# Fitting a helical binder to a phosphatase surface

## How the starting binder sits

The starting design was a 90-residue minibinder made mostly of helices, modelled against a phosphotyrosine protein phosphatase I domain-containing protein from Terriglobia. Enzymes of this family remove phosphate from phosphotyrosine.

Target sequence: MGGAGHSHGGDVPSRTDRRRPRPQTFPRQDQMTRVLFVCLGNCCRSQMAEAFARAHGQDVWEVESAGLMPATSIVPPVREVMEEKQIDLGNQFPKPLDWVKLESFDLIVNMSGYPLPEGIAAPNLVWVVDDPIGRSGKVYRRVRDEIEALVLGLLKELNG

Starting binder sequence: MLSRAELRERLRELNAALRAWIASGFDEAADDRIDRMYDELAEAFVELLKAAGGAKLEEIKRDLLAIADSYSPLLFNPPFDVEDKYRREQ

Co-folded model of the target and the binder:
């Protein structure tokens, strides 16, 4: 019985392990690309980027986000303007860089406007994106749309 | 040119406008006023930096961040964004 996934209701732990059992000794560099989106507070720009990346790039990459000076929560206008695009942020939340495994990422996208801390070996890409904090809903939507275009462009580059 | 105390007061006013905007259900009628308040505050902050020189930058940032920490994450965050614009314009 090799293929049945999960079963219906009473099976052993597996399977799924299904997920699969590729040999643990092989490098997984041809698995999904891992990308980290960074902004200052991880409460707006990088949360939007993470959400767009999840929505548009399912099965292409694994994404996370973090902040140089993380806020306590995602700001309410972000959820409002992302809902307008019918994208739910789900359980996304602000977190500092040291909560993610920086060495596991293939690319770090820095939209904070500041250099990343020293000692980070992963290649990084800079996106110049205004911080909408303190500004109107019109600015949030403009920044949202700019980030979506950047995410889609990056997906095209990774798939091409 | 605004004093630091006047800058603090304008930050409080912007925070109040942002909170009212959320309470209104994100009423777009507030957009132009909020953006004007932000732009005037950012311009005043740049002028304060020009007058003080770079030597007082960290003191001004600390003062503004202390005020911002007393409000929600909707607060104006000028030291990081406005400083970057200031450096690019030099």
């Amino acid at each position: 019985m090799g293929g049945a996934g999960h079963s219906h209701g009473g099976d052993v732990p597996s399977r799924t392990d299904r997920r699969r059992p590729r040999p643990q000794t092989f490098p997984r560099q041809d698995q999904m690309t891992r990308v980290l989106f960074v902004c200052l507070g991880n409460c707006c720009r990088s949360q939007m980027a993470e959400a767009f990346a999840r929505a548009h790039g399912q099965d292409v990459w694994e994404v996370e986000s973090a902040g140089l000076m993380p806020a306590t929560s995602i700001v309410p206008p972000v959820r409002e303007v992302m809902e307008e695009k019918q994208i739910d942020l789900g359980n996304q939340f602000p977190k500092p860089l040291d909560w993610v495994k920086l060495e596991s990422f293939d690319l770090i996208v820095n939209m904070s406007g500041y250099p990343l801390p020293e000692g980070i070996a992963a290649p990084n890409l800079v996106w110049v994106v205004d911080d909408p904090i303190g500004r109107s809903g019109k600015v949030y939507r403009r920044v949202r749309d700019e980030i979506e275009a950047l995410v889609l462009g990056l997906l095209k580059e990774l798939n091409g | 040119m605004l004093s630091r105390a006047e800058l603090r007061e304008r930050l409080r006013e912007l925070n109040a406008a942002l909170r009212a905007w959320i309470a209104s259900g994100f009423d777009e009628a507030a957009d132009d006023r909020i953006d004007r308040m932000y732009d005037e505050l950012a311009e005043a902050f740049v002028e304060l930096l020009k007058a003080a020189g770079g030597a007082k930058l960290e003191e001004i940032k600390r003062d503004l961040l202390a005020i911002a920490d007393s409000y929600s994450p909707l607060l104006f965050n000028p030291p990081f964004d406005v400083e970057d614009k200031y450096r690019r314009e030099q």

Two binder helices carried most of the contact. On helix 1, Trp21 lay against the target's Pro77, Ser136, Gly137 and Tyr140, while Leu18 met Gly134 and Ile22 met Pro76. Phe26, in the loop that follows, covered the target's Pro76, Pro77 and Glu80.

On helix 2, Asp35 hydrogen-bonded to Ser136 of the target, both side chain and backbone. Asp31 also touched Ser136, Ile34 and Tyr38 covered the loop around Arg135, and Asp32 and Glu28 formed salt bridges with the target's Lys138 and Arg141. Farther along, Pro73 and Leu74 reached the target's Val75 and Pro77, and the backbone of Phe80 hydrogen-bonded to Tyr114.

The structures and the binding effects alike were computed by a model, not measured, so whether any of these designs really binds is unknown. Each trial changed the template, meaning the best design so far.

## Helix 2 and the loop before helix 4

Trial 1 combined Ile34 to Tyr, on helix 2, with Asn77 to Met, on helix 4. Were the binder to take on both mutations, the predicted result would be a large loss of binding. Ile34 had rested on the target's Arg135 and Ser136, and Asn77 had only grazed Leu40 and Asp131. The variant could not be placed reliably, so its new contacts are unknown. Tyr is bulkier than Ile and may not have fitted, but Met77 could share the blame. The template stayed as it was.

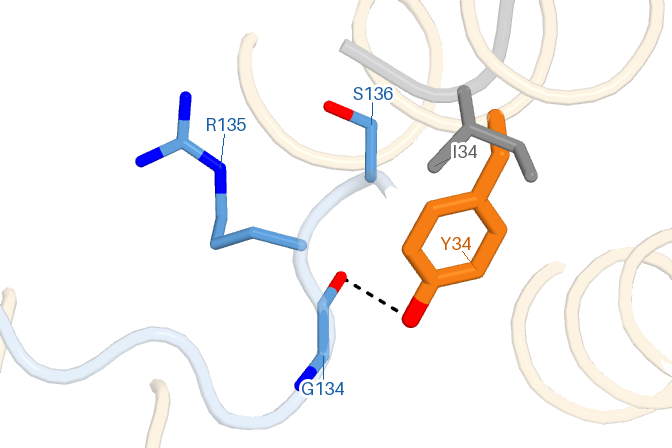
Ile34 to Tyr near the target's Gly134, Arg135 and Ser136, with the old side chain in gray, the new one in orange and the target's residues in blue. Dashes in these pictures mark polar contacts in a single prediction; the description keeps to bonds found in a majority of the models.

Trial 2 combined Ala52 to Asp, on helix 2, with Leu75 to Asn, in the loop. The double variant showed better predicted binding. Residue 52 had no steady target contact before or after. Leu75 had brushed Ile133 and Gly134, whereas Asn75 settled on the target's Ala71, and the neighboring Phe76 now met Ile133. A polar side chain may suit this loop position, though the pair was not separated. Both mutations entered the template.

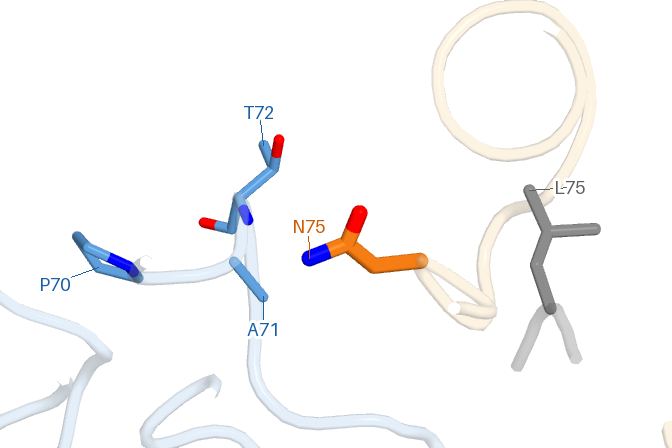
Leu75 to Asn near the target's Pro70, Ala71 and Thr72, with the old binder laid onto the new pose.

Trial 3 combined Tyr38 to Leu, on helix 2, with Pro73 to Arg, in the loop. The pair was predicted to be strongly unfavorable for binding. Tyr38 had covered the target's Gly134 and Arg135, and Pro73 had lightly touched Pro76. No dependable pose emerged for the variant. Losing the aromatic ring at 38 may have cost contact, but the new charge at 73 was never tested apart from it. The template was kept.

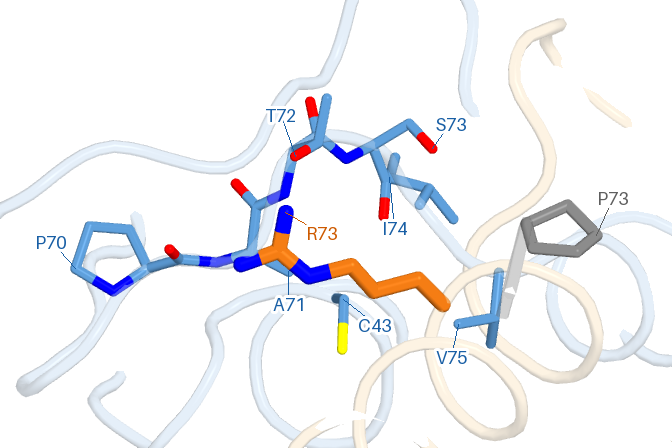
Pro73 to Arg near the target's Cys43 and residues Pro70 to Val75, with the variant laid onto the earlier design's pose.

Trial 4 combined Leu74 to Phe with Phe76 to Tyr, on either side of Asn75. For this variant, the predicted strength of binding shrank sharply. Phe74 kept the target's Val75 but lost Pro77. Residue 76 moved from Ile133 and Gly134 to Ala71 and Val75 as the whole pose shifted, and Asn75 lost Ala71. The hydroxyl that Tyr adds may have been unwelcome where Phe76 had met nonpolar Ile133. Neither mutation was carried forward.

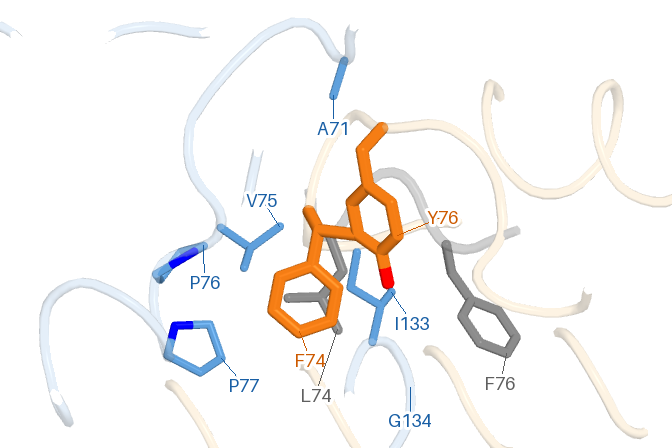
Leu74 to Phe and Phe76 to Tyr near the target's Ala71, Val75, Pro76, Pro77, Ile133 and Gly134, with the old binder laid onto the new pose.

## Asp31, Phe26 and helix 4

Trial 5 combined Asp31 to Asn, on helix 2, with Phe80 to Ala, on helix 4. Were the binder to take on this pair, the predicted result would be a large loss of binding. Asp31 had sat against the target's Ser136, while Phe80 had no steady contact in this template. The variant's position was too uncertain to read. Asn is close to Asp in size but uncharged, so the lost negative charge may have mattered. The template did not change.

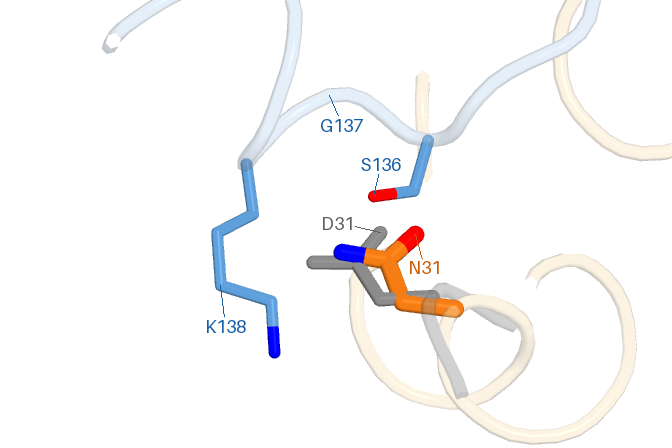
Asp31 to Asn near the target's Ser136, Gly137 and Lys138, with the variant laid onto the earlier design's pose.

Trial 6 combined Leu74 to Arg, in the loop, with Glu83 to Arg, on helix 4. The double variant showed much poorer predicted binding. Leu74 had covered the target's Val75 and Pro77, and Arg74 held nothing steadily. Arg83 reached Thr72, where Glu83 had only skimmed Tyr114. The pose shifted: Lys61, Leu65 and Ala68 gained contacts, but Trp21 lost Tyr140, Asn75 lost Ala71 and Phe76 lost Ile133. A charged side chain probably suited the nonpolar spot at 74 badly. The template stood.

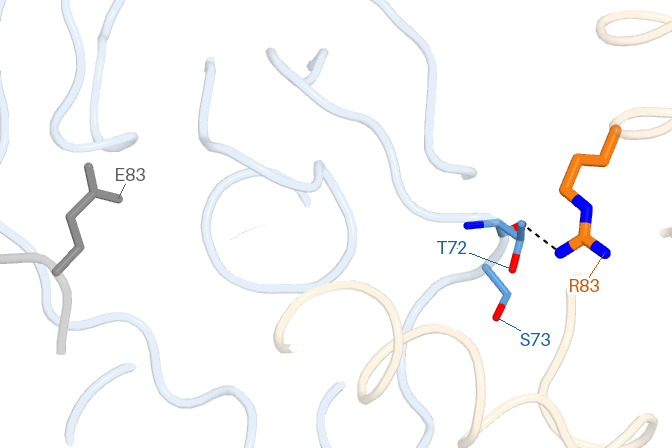
Glu83 to Arg near the target's Thr72 and Ser73, with the old binder laid onto the new pose.

Trial 7 combined Phe26 to Asn, in the loop after helix 1, with Asp31 to Gly. The pair was predicted to be strongly unfavorable for binding. Phe26 had covered the target's Pro76, Pro77 and Glu80, and Asp31 had met Ser136. The model gave no trustworthy arrangement for the replacements. Asn is smaller and more polar than Phe, so it may have covered the prolines poorly, but Gly31 also removed a side chain. Neither mutation was kept.

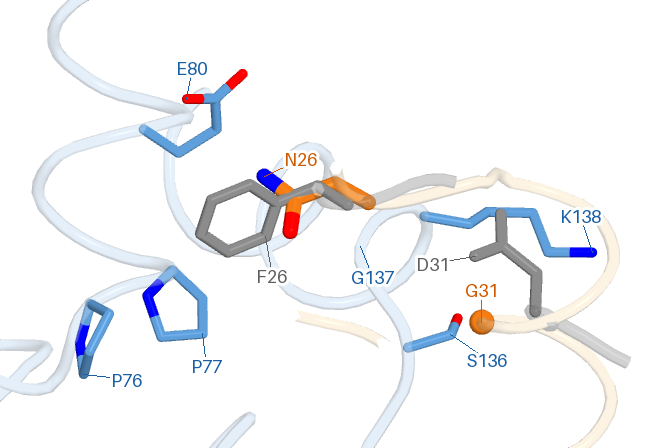
Phe26 to Asn and Asp31 to Gly near the target's Pro76, Pro77, Glu80, Ser136, Gly137 and Lys138, with the variant laid onto the earlier design's pose.

Trial 8 combined Asp31 to Ala with Asp81 to Asn, on helix 4. For this variant, the predicted strength of binding shrank sharply. Asp31 had again been resting on the target's Ser136, and Asp81 had come only marginally near Arg135. Where the new side chains would lie remained unclear. Both mutations removed a negative charge, and the trial cannot say which mattered more. The template carried on unaltered.

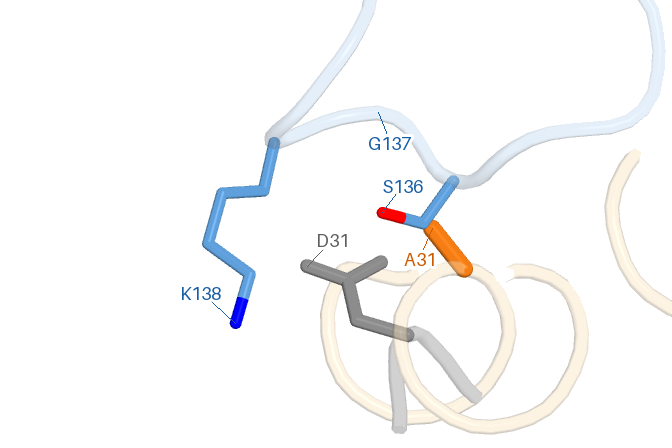
Asp31 to Ala near the target's Ser136, Gly137 and Lys138, with the variant laid onto the earlier design's pose.

## Around the turn into helix 4

Trial 9 combined Tyr71 to Glu, on helix 3, with Pro78 to Phe, on helix 4. Were the binder to take on both, the predicted result would be an improvement in binding. Neither position touched the target steadily, before or after. The pose shifted, however: Asp39 gained a salt bridge with the target's Arg135, Leu74 gained a backbone-to-backbone hydrogen bond with Gly134, and Phe76 moved from Ile133 to Leu40. Leu74 lost Pro77 and Asn75 lost Ala71. The new salt bridge may have helped, but the contacts do not show how the mutations brought it about. Both joined the template.

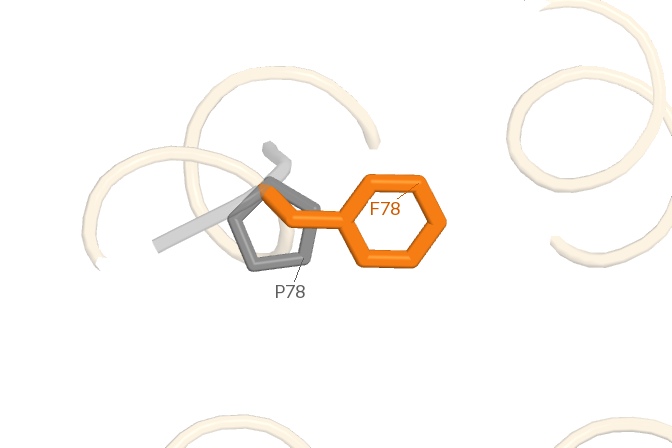
Pro78 to Phe, with no target residue close enough to be drawn.

Trial 10 combined Phe76 to Ile with Asp81 to Asn. The double variant showed better predicted binding. Phe76 had covered the target's Leu40, Gly41, Met69 and Ala71, while the smaller Ile76 only skirted Ala71 and Ile133. Asp81 gave up a salt bridge with Arg135, and Asn81 hydrogen-bonded to Asp131 instead. Asn75 also gained Gly134. Removing a negative charge close to the target's Asp131 may have eased repulsion. Both mutations were carried forward, their separate shares unknown.

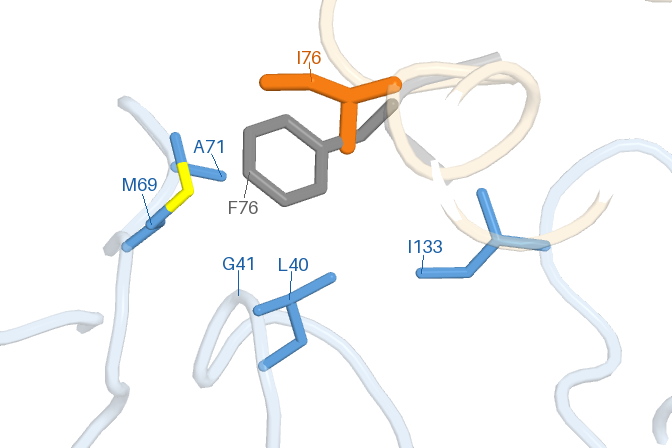
Phe76 to Ile near the target's Leu40, Gly41, Met69, Ala71 and Ile133.

Trial 11 combined Asp31 to Lys with Ile34 to Gln, one helical turn apart. The pair was predicted to be strongly unfavorable for binding. The template's Asp31 met the target's Ser136, and Ile34 met Ser136 and Arg135. The replacements had no settled position. Lys31 reversed a charge near a target surface that includes Lys138 and Arg135, which may have caused repulsion, but Gln34 also put polarity in place of a nonpolar side chain. The template was retained.

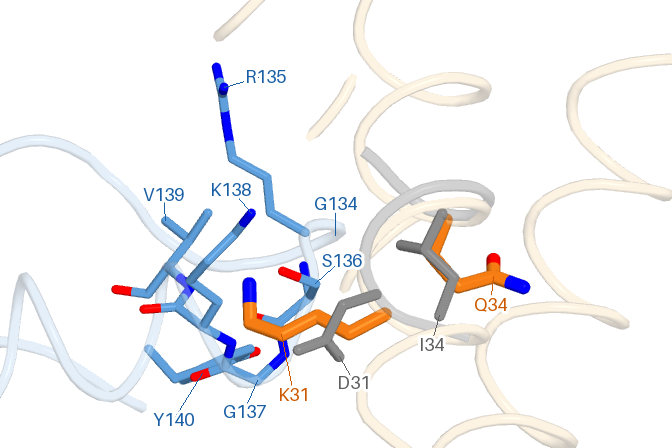
Asp31 to Lys and Ile34 to Gln near the target's residues Gly134 to Tyr140, with the variant laid onto the earlier design's pose.

## The helical face and the end of helix 4

Trial 12 combined Ile34 to Leu with Glu83 to Arg. For this variant, the predicted strength of binding shrank plainly. Leu34 kept the target's Ser136 but lost Arg135, and residue 83 stayed at the fringe of Tyr114 either way. Elsewhere, Trp21 lost Tyr140, Asp39 lost its salt bridge with Arg135, and Asn75 lost Gly134. Leu matches Ile in size but not in shape, so shape may count at 34, though Arg83 confuses the reading. Neither change was adopted.

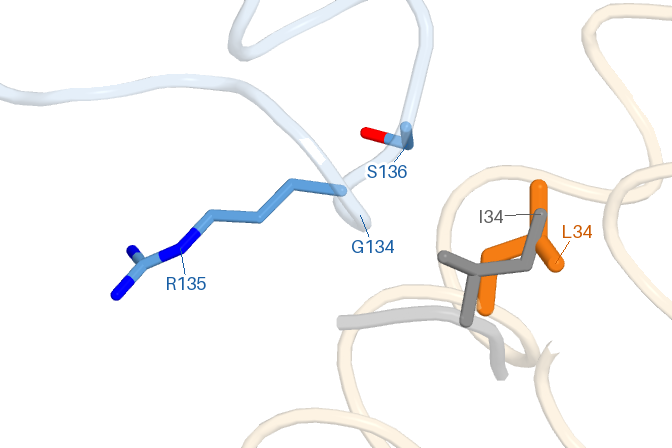
Ile34 to Leu near the target's Gly134, Arg135 and Ser136.

Trial 13 combined Leu18 to Tyr, on helix 1, with Tyr38 to Met. Were the binder to take on this pair, the predicted result would be a large loss of binding. Tyr18 actually gained contacts, touching the target's Pro77, Gly134 and Arg135 and hydrogen-bonding to Tyr140 and the backbone of Arg135. Met38 kept Gly134 and Arg135. Yet Trp21 lost Tyr140, and Leu74 and Asn75 lost Gly134. The bulk of Tyr18 may have disturbed its neighbors, but the contacts do not fully explain so large a drop. The template remained.

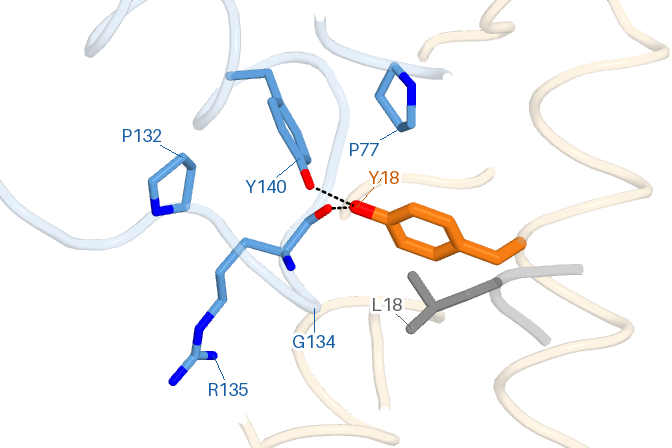
Leu18 to Tyr near the target's Pro77, Pro132, Gly134, Arg135 and Tyr140.

Trial 14 combined Trp21 to Tyr with Tyr38 to Lys. The double variant showed much poorer predicted binding. Tyr21 kept the target's Ser136 and hydrogen-bonded to the backbone of Gly137, but lost Pro77 and Tyr140. Lys38 hydrogen-bonded to the backbone of Ile133, yet brought its positive charge close to Arg135. Ile22 and Phe26 lost Pro76, and Ile34 lost Ser136. The smaller ring at 21 and the like charges at 38 may both have contributed. The template was unchanged.

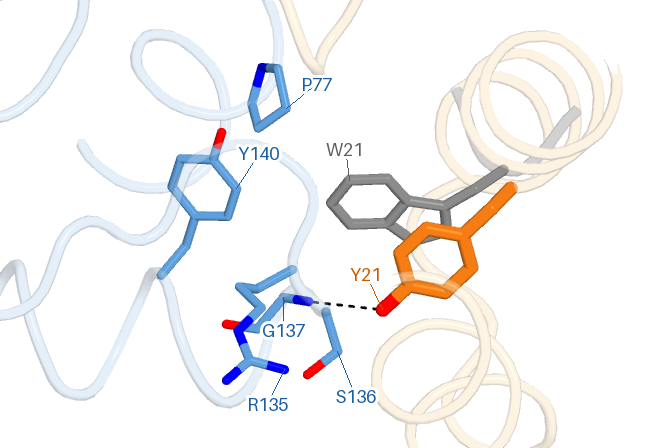
Trp21 to Tyr near the target's Pro77, Arg135, Ser136, Gly137 and Tyr140.

Trial 15 combined Asp31 to Tyr with Asn77 to Lys. The pair was predicted to be strongly unfavorable for binding. Asp31 had touched the target's Ser136, and Asn77 had by now formed a hydrogen bond with Asp131. No firm placement was found for the variant. Lys77 might have been expected to attract Asp131, so the loss of Asp31's negative charge may have weighed more, but the two were not separated. Both were set aside.

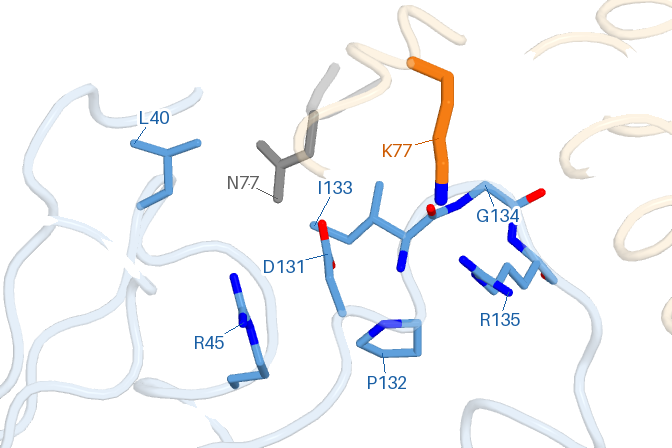
Asn77 to Lys near the target's Leu40, Arg45 and residues Asp131 to Arg135, with the variant laid onto the earlier design's pose.

Trial 16 combined Phe80 to Leu with Glu83 to Leu, both on helix 4. For this variant, the predicted strength of binding persisted, about equal to the template's. Phe80 had covered the target's Leu40, Met69 and Tyr114, with its backbone hydrogen-bonded to Tyr114; Leu80 kept only Leu40. Leu83 touched nothing steadily. Leu74 now lay against Gly134 but lost its backbone hydrogen bond there, and Pro73 and Asn75 lost their contacts. Why these losses cost so little is not clear from the contacts. The template was not replaced.

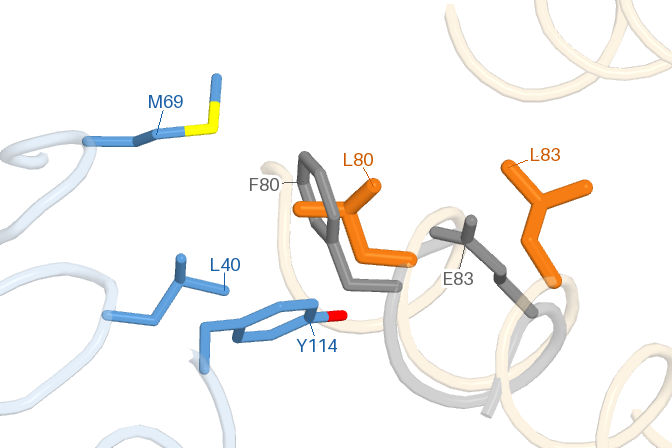
Phe80 to Leu and Glu83 to Leu near the target's Leu40, Met69 and Tyr114.

Trial 17 combined Phe26 to Lys with Tyr38 to Asp. Were the binder to take on both, the predicted result would be a large loss of binding. Phe26 had covered the target's Pro76, Pro77 and Glu80, and Tyr38 had covered Gly134 and Arg135. The variant's pose could not be trusted. Asp38 would bring a charge opposite to Arg135's, but both mutations gave up an aromatic ring, which may have cost more. Neither was accepted.

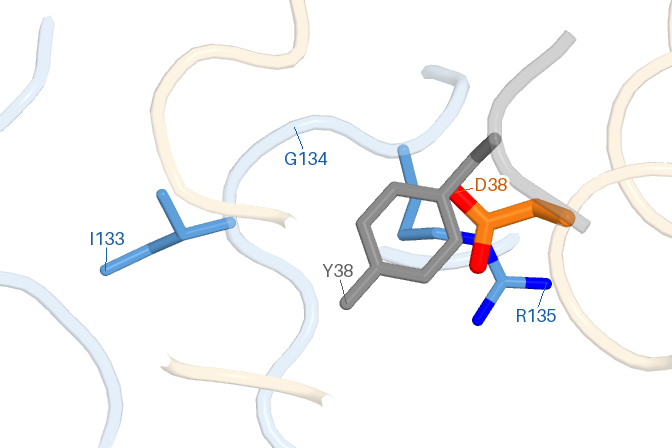
Tyr38 to Asp near the target's Ile133, Gly134 and Arg135.

## The final design

The best design was therefore the template set in trial 10. It carried Ala52 to Asp, Tyr71 to Glu, Leu75 to Asn, Phe76 to Ile, Pro78 to Phe and Asp81 to Asn, and its predicted binding was far better than the starting design's.

Final binder sequence: MLSRAELRERLRELNAALRAWIASGFDEAADDRIDRMYDELAEAFVELLKADGGAKLEEIKRDLLAIADSESPLNINFPFNVEDKYRREQ

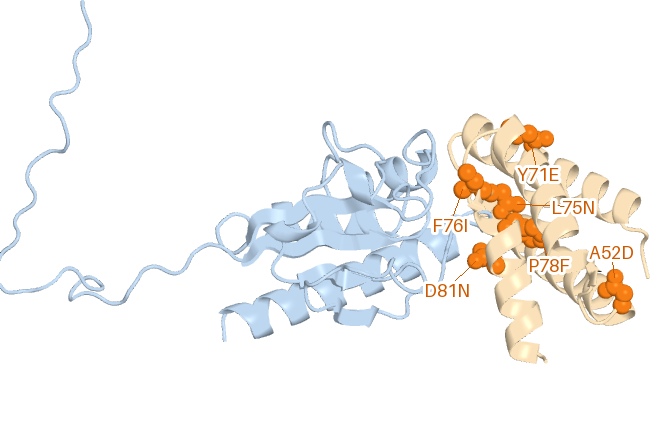
The whole final complex, with the target in pale blue, the binder in pale orange and the side chains that differ from the start as orange spheres.

## What this target wants from a binder

The predictions favored leaving the helix 1 and helix 2 face alone. Trp21 and Phe26 supplied broad aromatic cover for the target's Pro76 and Pro77, and every replacement tried at either position came with a large predicted loss. Leu18 fared no better as Tyr, even with added contacts.

On helix 2, the predictions favored Asp at 31, beside the target's Ser136: Asn, Gly, Ala, Lys and Tyr all appeared in variants with large losses. They favored Ile at 34 over Tyr, Gln or Leu, and Tyr at 38 over Leu, Met, Lys or Asp. Each of these was tested only with a partner mutation, so the pattern is suggestive, not proven. Asp32, Asp35 and Asp39, which paired with the target's Lys138, Ser136 and Arg135, were never mutated.

Around the turn into helix 4, a nonpolar side chain at 74 looked preferable to Arg, though Phe did not help either. Asn at 75 and Ile at 76 both came in with predicted gains. Near the target's Asp131, uncharged Asn at 77 and 81 fitted the best design, though Asn81 failed alongside Ala31. Position 80 tolerated Leu when Glu83 also became Leu, while Arg at 83 appeared only in losing pairs.

What to avoid, on these predictions, is small or charged replacements for the aromatic side chains, positive charge beside Arg135, and loss of the negative charge at 31. Gains can also come from positions without steady target contact, such as 52, 71 and 78, where the contacts offer little explanation.